A site that mixes exposed aromatic and aliphatic side chains with polar loops poses a double problem: a binder must cover the hydrophobic surface without leaving buried polar groups short of hydrogen-bond partners. The target here, a bacterial DUF6194 domain-containing protein, presents such a site to a 92-residue minibinder. All structures and changes in binding described below are computed predictions, not measurements.

Target sequence: MSLQTIEQYIAEQLPNVTTLDHFGYRFFFYETDQVLPFTTIAASDNEYDKISNLDRDGVFRVNIGVSKDTYNKLFADIKTGWDYTELNRFMPHPDYAAQYFICVLNPEGEQLVKTIKFIEEAHLVAKNRFDRKQSAKMRKPE

Starting binder sequence: MKLVDEIEIKGGIKKTKEILEKTKDPLLKVILKAIILFYPNDESFRNIKIKIYESEKDGQTYYVVEFYSGDKQIAYHFILKDDNGNYFLMVF

Backbone model:
Amino acid sequence: MSLQTIEQYIAEQLPNVTTLDHFGYRFFFYETDQVLPFTTIAASDNEYDKISNLDRDGVFRVNIGVSKDTYNKLFADIKTGWDYTELNRFMPHPDYAAQYFICVLNPEGEQLVKTIKFIEEAHLVAKNRFDRKQSAKMRKPE
Amino acid sequence: MKLVDEIEIKGGIKKTKEILEKTKDPLLKVILKAIILFYPNDESFRNIKIKIYESEKDGQTYYVVEFYSGDKQIAYHFILKDDNGNYFLMVF
């Protein structure tokens, strides 16, 4: 099952991950005290997000904070008009596209392999942000 | 949802950073860090009004934070308050 594969990969292969469960959603952060998760998994609709119809049996959405370069390469030709109920297709995140979040529902086969690679990239993006913040603290220790 | 605070920031990213350095409010800290992270060069964020709404789902508090330039909403974000009192951006 692709959901279990994704969650196992994050738990076993990515260092310095903090995982939180709230509202039936799983949030993955690089370290602690970060504002933005690098990946999240949503498995049900809520009162302010029903765009993907996640209440279908076994449907989930993975949201991934990729690099600007990756985001732009993925969506250079098509930026709007997405069907957010479509499975196994990478799309700009409906609410966090400006932060270079992409999403995919129930990825499988080739798209599952890509999903794992994008999560790995998102983890590195988050690590680099964390490292820059730590460097800034050393120059301005407040 | 219940409106629990309304904040005006005039002076762009420089003023946002000044407020972040002085505030002891952990919710406001997360909001200001998000502005700095996501909109550091966005002209629409030079003079903004921030509306903060409190809501609850399954016994857990979360916040809807709306950003306005004049009367136009230019962004919004959701912030979860976890059981340990920490605040995080919710990315659905």

At the outset, the binder's second helix lies against target V35 and L36, its strands cover target H22, F23 and Y48, and its C-terminal tail reaches target Y25, Y96 and F101. Each mutant is made from, and compared with, the best design so far, called the template.

## Mutant 1: Q60V

Binder Q60, in the third strand, rests against target H22 and F23. After Q60V, predicted affinity is about the same, and the template stands. Valine keeps both contacts, which suggests that the amide adds little here.

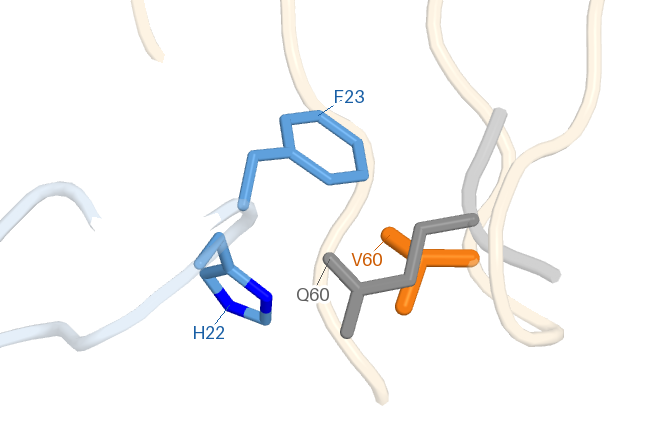
Q60V beside target H22 and F23, with the old side chain gray, the new one orange and target residues blue. Here and below, any dashes link polar atoms that lie close in one sampled model; some don't hold up in repeat predictions, and the text doesn't count them.

## Mutant 2: I19L/A34G/F88H

Binder I19 and A34, in the first and second helices, make no lasting target contact, while F88 in the fifth strand covers target L20 and F29. The triple substitution enhances predicted affinity and becomes the template.

Histidine covers the same patch with a more polar ring, G34 grazes target V35, and L19 stays clear. The binder shifts, so that its residues 87 and 89 form backbone hydrogen bonds with target Q34 and its K33 no longer lies near the like-charged target K133. This reseating may explain the gain, though no single substitution can be credited.

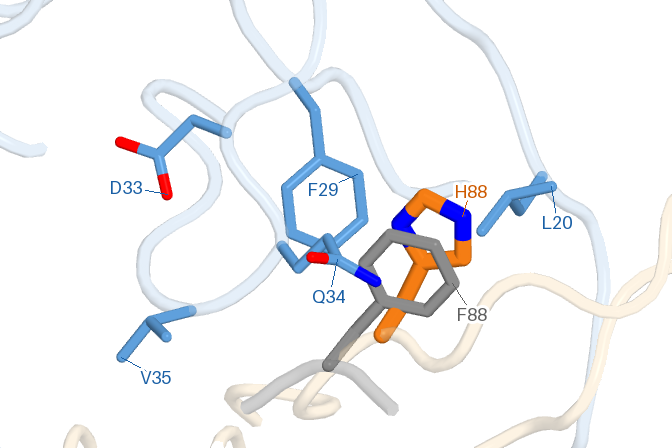
F88H with target L20, F29 and the loop from D33 to V35.

## Mutant 3: L37V

Binder L37, in the second helix, lies against target V35 and L36. The L37V variant is expected to bind more tightly than the template, and replaces it. Valine touches the same residues, so the contacts alone do not explain the gain; a shorter hydrophobic side chain may fit this loop more easily.

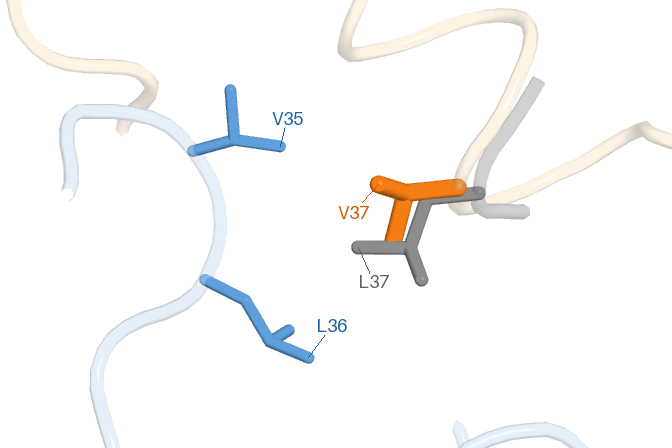
L37V beside target V35 and L36.

## Mutant 4: Y62Q/V91I

Binder Y62, in the third strand, meets target F23, and V91 in the tail meets target P37 and Y96. Y62Q/V91I is predicted to favor binding, and both substitutions are carried forward.

Glutamine hydrogen-bonds to target H22. Isoleucine extends to target F101 and adds a backbone hydrogen bond to target T40, while binder Y76 gains one to the backbone of target Y48. Fuller packing by the extra carbon at 91 is plausible, but the two substitutions are not separated.

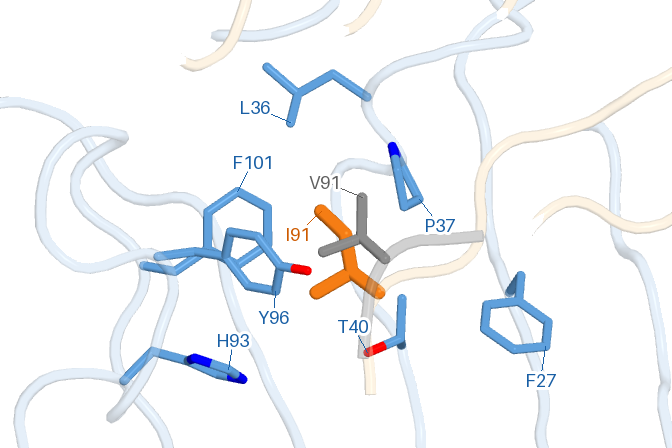
V91I among target P37, T40, Y96 and F101.

## Mutant 5: N86K

Binder N86, in the fifth strand, only brushes target Q34. Predicted affinity for N86K stays about the same, and the template is unchanged. Lysine makes equally slight contact, and its charge apparently finds no partner.

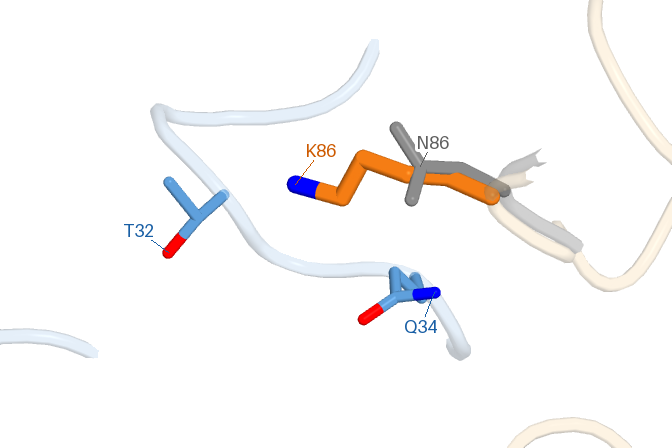
N86K near target T32 and Q34.

## Mutant 6: V37Y

Binder V37 sits against target V35 and L36. After V37Y, the binder is modelled to hold the target more loosely, so valine stays. Tyrosine keeps target L36 but trades target V35 for Q99. Together with the leucine result, this suggests that a compact side chain suits the position.

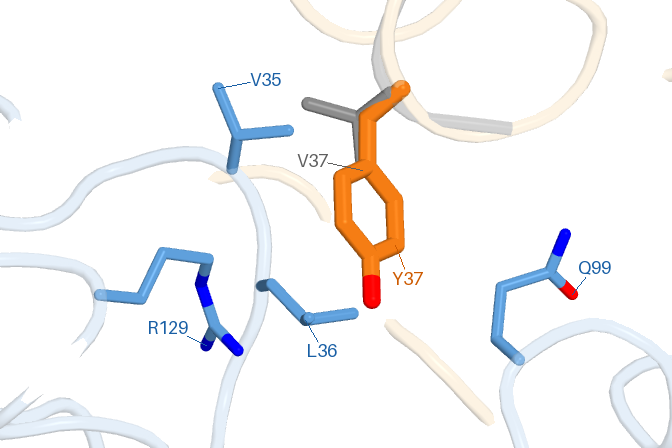
V37Y with target V35, L36, Q99 and R129.

## Mutant 7: Q62Y/Y76E

Binder Q62 hydrogen-bonds to target H22, while Y76, in the fourth strand, lies against target Y48 and bonds to its backbone. After Q62Y/Y76E, computed affinity is far lower, and the mutant is set aside.

Binder Y62 exchanges the hydrogen bond for contact with target F23, and E76 has no steady partner. Glutamate cannot supply an aromatic face and may be unwelcome near target D49, although its share of the loss is not isolated.

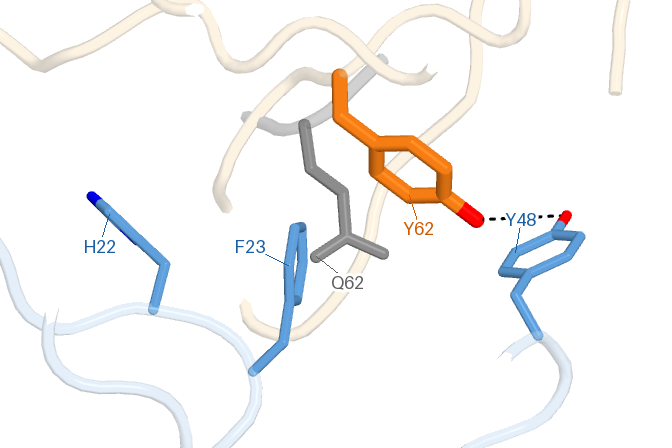
Q62Y with target H22, F23 and Y48.

## Mutant 8: F38W

Binder F38, in the second helix, nestles among target L36, Y96 and Q99, with a backbone hydrogen bond to the last. The F38W substitution greatly reduces predicted affinity and is dropped. Tryptophan retains these contacts and even reaches target F101, so lost contacts are not the explanation. The larger indole may crowd a space suited to a phenyl ring.

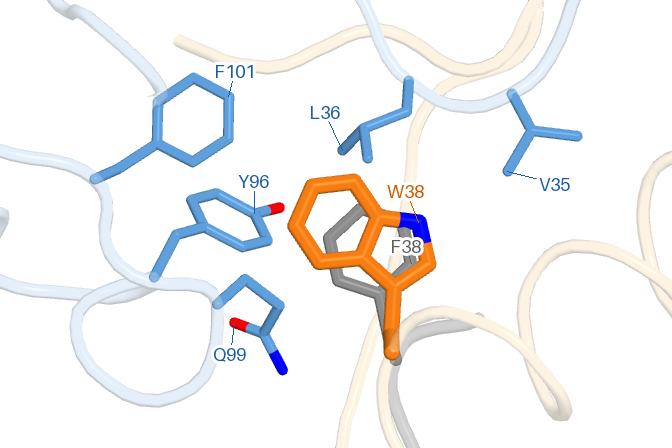
F38W among target L36, Y96, Q99 and F101.

## Mutant 9: K14E

Binder K14, in the first helix, has no steady contact with the target. The K14E variant is expected to bind about as well as the template, which is retained. Glutamate also stays off the interface, probably too distant for the charge reversal to matter.

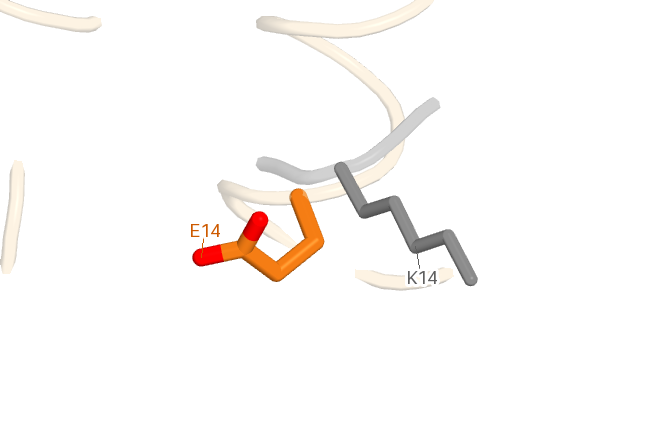
K14E, with no target residue close enough to be drawn.

## Mutant 10: Q62Y/H88F/I91V

These substitutions restore starting residues. Binder Q62 bonds to target H22, H88 touches target L20, F29 and Q34, and I91 meets target P37, Y96 and F101. The reversion is predicted to disfavor binding and is not kept.

Binder Y62 returns to target F23, F88 adds target T18, and V91 keeps its packing partners. The hydrogen bonds from binder 62 to target H22 and from the binder 91 backbone to target T40 disappear, which may outweigh the added packing in this setting.

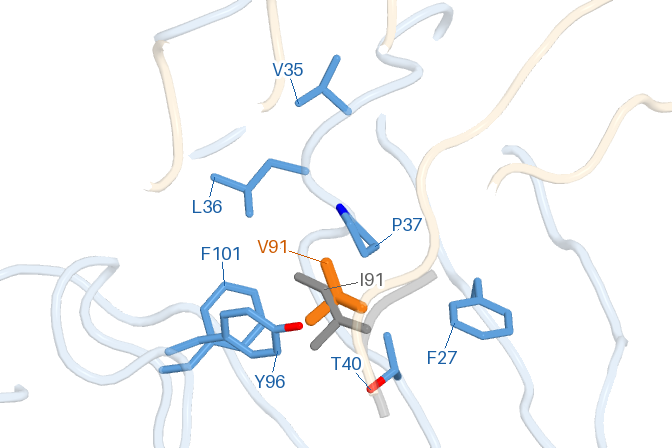
I91V among target P37, T40, Y96 and F101.

## Mutant 11: K57I/Y76R/H88K

Binder K57, in the second strand, lies along target F23; Y76 engages target Y48, and H88 covers target L20, F29 and Q34. Predicted affinity for this variant falls sharply, and the template stays. The complex cannot be modelled reliably, so new contacts are unknown. Replacing rings with flexible cations may be costly against these largely hydrophobic patches.

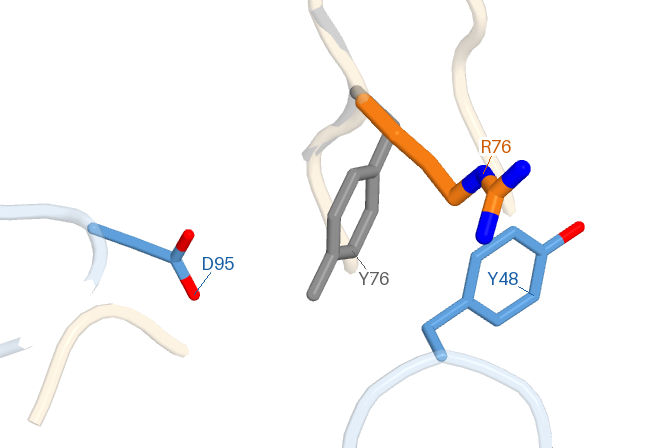
Y76R near target Y48 and D95, with the variant laid onto the template's pose.

## Mutant 12: F38S

The ring of binder F38 contacts target L36, Y96 and Q99. After F38S, the binder is predicted to hold on far more loosely, and phenylalanine remains. Serine preserves the backbone hydrogen bond to target Q99 but none of the packing. Since tryptophan also fares badly, the position seems to need hydrophobic bulk of a particular size.

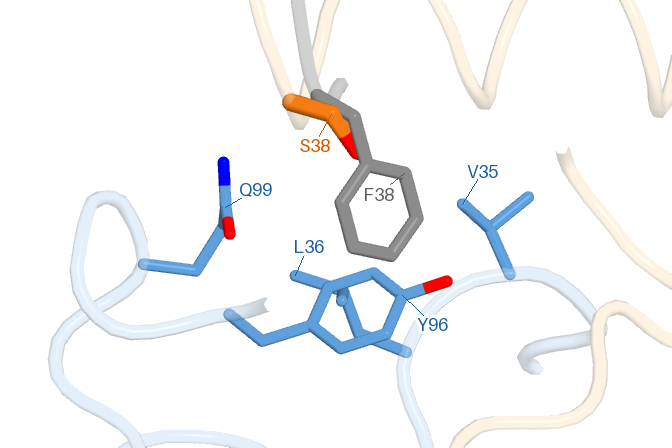
F38S with target V35, L36, Y96 and Q99.

## Mutant 13: K57I/D58Y/H77L

Binder K57 and the adjacent loop residue D58 touch target F23, while H77, in the fourth strand, grazes target Y96. After these substitutions, computed affinity is much lower, and none is kept. No dependable binding arrangement emerges, so contacts cannot explain the loss. Added hydrophobicity alone is evidently insufficient.

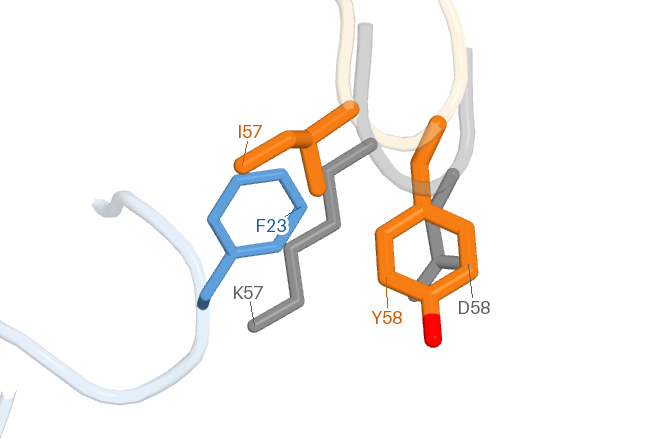
K57I and D58Y beside target F23.

## Mutant 14: G34Y/Y76F/D82Y

Binder G34 and the fourth-strand D82 lightly touch target V35 and L20, respectively, and binder Y76 engages target Y48. The combined substitution strongly reduces predicted affinity and is discarded.

Binder F76 keeps the ring contact but loses the hydrogen bond, Y82 engages target Q34, and Y34 grazes target Y96. Binder V30, K33 and V37 lose contacts with target Q34 or V35. Bulk at 34 may displace the helix, though the missing hydroxyl at 76 could also contribute.

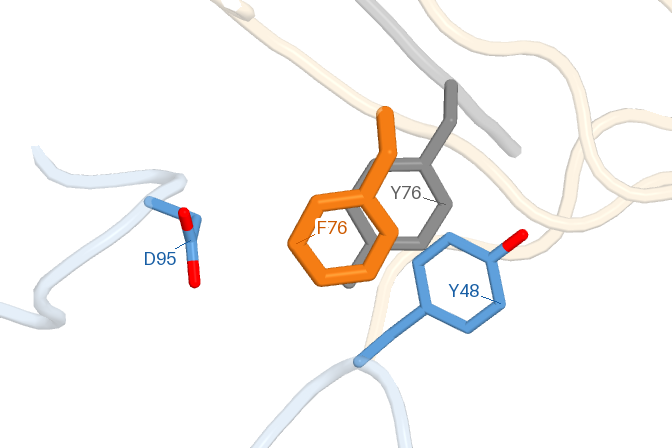
Y76F near target Y48 and D95.

## Mutant 15: Q62Y/F78I/N86K

Binder Q62 bonds to target H22, which the binder's fourth-strand F78 only skims, and binder N86 brushes target Q34. This variant is expected to bind more tightly and becomes the template.

Binder Y62 meets target F23, I78 spans target F23 and Y48, and K86 remains peripheral. Binder M90 and F92 gain contacts, although the I91 hydrogen bond to target T40 is lost. N86K alone is neutral and Q62Y also appears in losing mutants, so F78I is a likely contributor, perhaps jointly with Y62.

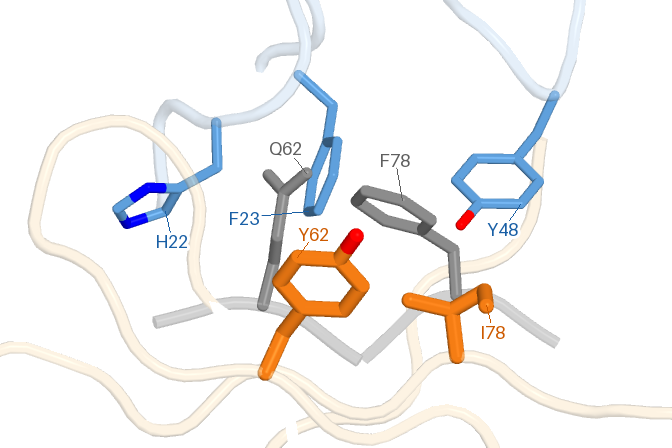
Q62Y and F78I with target H22, F23 and Y48.

## Mutant 16: Y76T/H88N/F92Y

Binder Y76 touches target Y48, H88 covers target L20, F29 and Q34, and the terminal F92 lies among target F23, Y25, F27, Y48 and D49. Together these substitutions are predicted to disfavor binding strongly, and the template holds.

Binder T76 loses steady contact and N88 gives up target L20. Binder Y92 leaves target F23, F27 and Y48 while picking up target D95. Hydrophobic cover recedes at each position, and any of them could account for the decline.

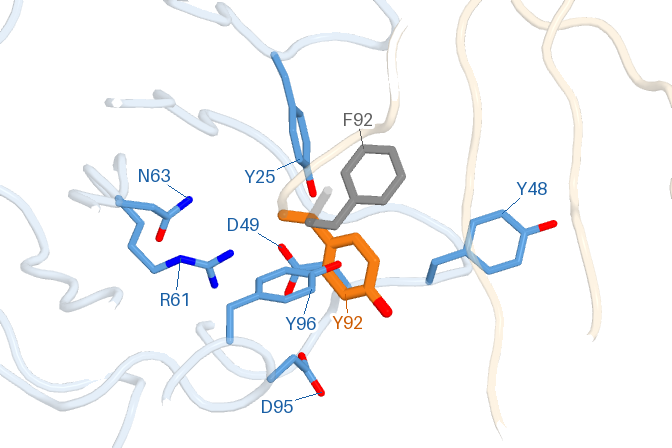
F92Y with target Y25, Y48, D49, R61 and D95.

## Mutant 17: Y76W/L89I

Binder Y76 rests on target Y48, while L89, in the fifth strand, touches target V35 and pairs backbone to backbone with target Q34. Predicted affinity for Y76W/L89I drops steeply, and the pair is rejected. These contacts all persist, and binder I91 even regains its bond to target T40, leaving the loss unexplained. Indole bulk or β-branching may fit poorly.

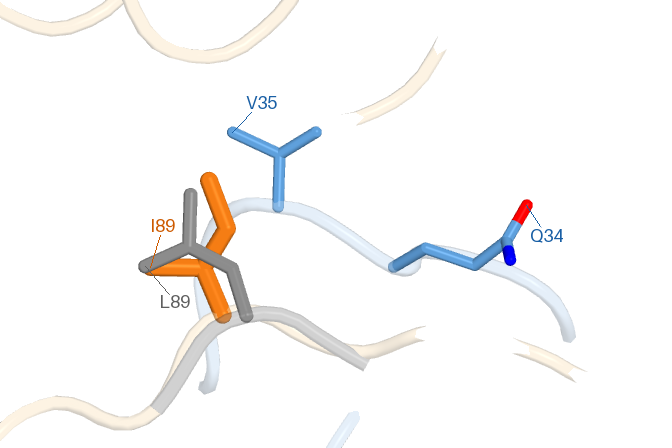
L89I beside target Q34 and V35.

## Mutant 18: V37Q/Y87L/I91V

Binder V37 touches target V35, the backbone of Y87 in the fifth strand bonds to target Q34, and I91 meets target P37, Y96 and F101. After these substitutions, the binder is predicted to hold on much more loosely, and the template is kept. Its placement is too uncertain to assign contacts. A polar amide facing the target's aliphatic loop residues is one possible cause.

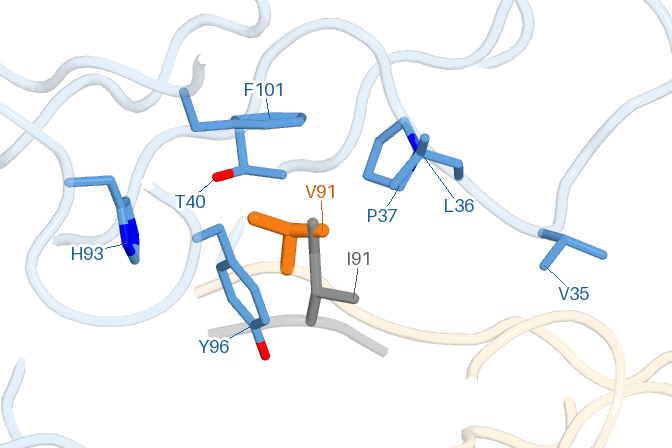
I91V with target P37, T40, Y96 and F101.

## Mutant 19: T16V

Binder T16, in the first helix, makes no lasting target contact. After T16V, predicted affinity is higher, and the substitution is adopted. Valine also lies off the interface, so contacts offer no explanation. Exchanging a hydroxyl for a methyl may improve the binder's internal packing.

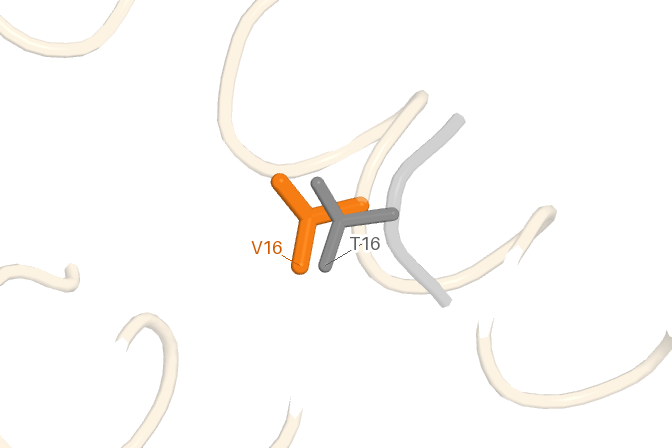
T16V, with no target residue near enough to be shown.

## What the site asks of a binder

The best design overall is mutant 19, which carries T16V/I19L/A34G/L37V/F78I/N86K/F88H/V91I. It is predicted to bind far better than the starting binder, and its interface is modelled with confidence.

Final binder sequence: MKLVDEIEIKGGIKKVKELLEKTKDPLLKVILKGIIVFYPNDESFRNIKIKIYESEKDGQTYYVVEFYSGDKQIAYHIILKDDNGKYHLMIF

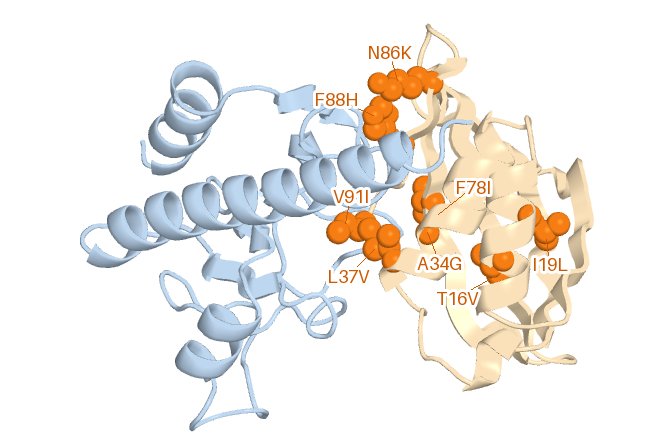
The final complex, with the target pale blue, the binder pale orange and side chains that differ from the start as orange spheres.

The predictions favor hydrophobic side chains of closely matched size. The clearest evidence comes from single substitutions in the binder's second helix: valine at 37 against target V35 and L36, and phenylalanine at 38 against target L36, Y96 and Q99.

The strands and tail are judged mostly from combined substitutions, so their preferences are less certain. The favored binder covers target F23 and Y48 with its K57, Y62, Y76 and I78, and places histidine at 88 over target L20 and F29. Its backbone at 87 and 89 hydrogen-bonds to target Q34. Isoleucine at 91 fills the space by target P37, Y96 and F101, while phenylalanine at 92 joins the aromatic cluster around target Y25 and offers its backbone to target R61 and H93. Binder positions 14, 60 and 86 tolerate the substitutions tried.

The predictions argue against extra bulk at 37, a much larger or smaller residue at 38, and probably charged or small polar groups in place of interface rings. Every mutant that replaces binder Y76 fares far worse, though each carries other changes too. Additional contacts do not reliably improve predicted binding, and the designs favored here appear to be those whose side chains fit the space available.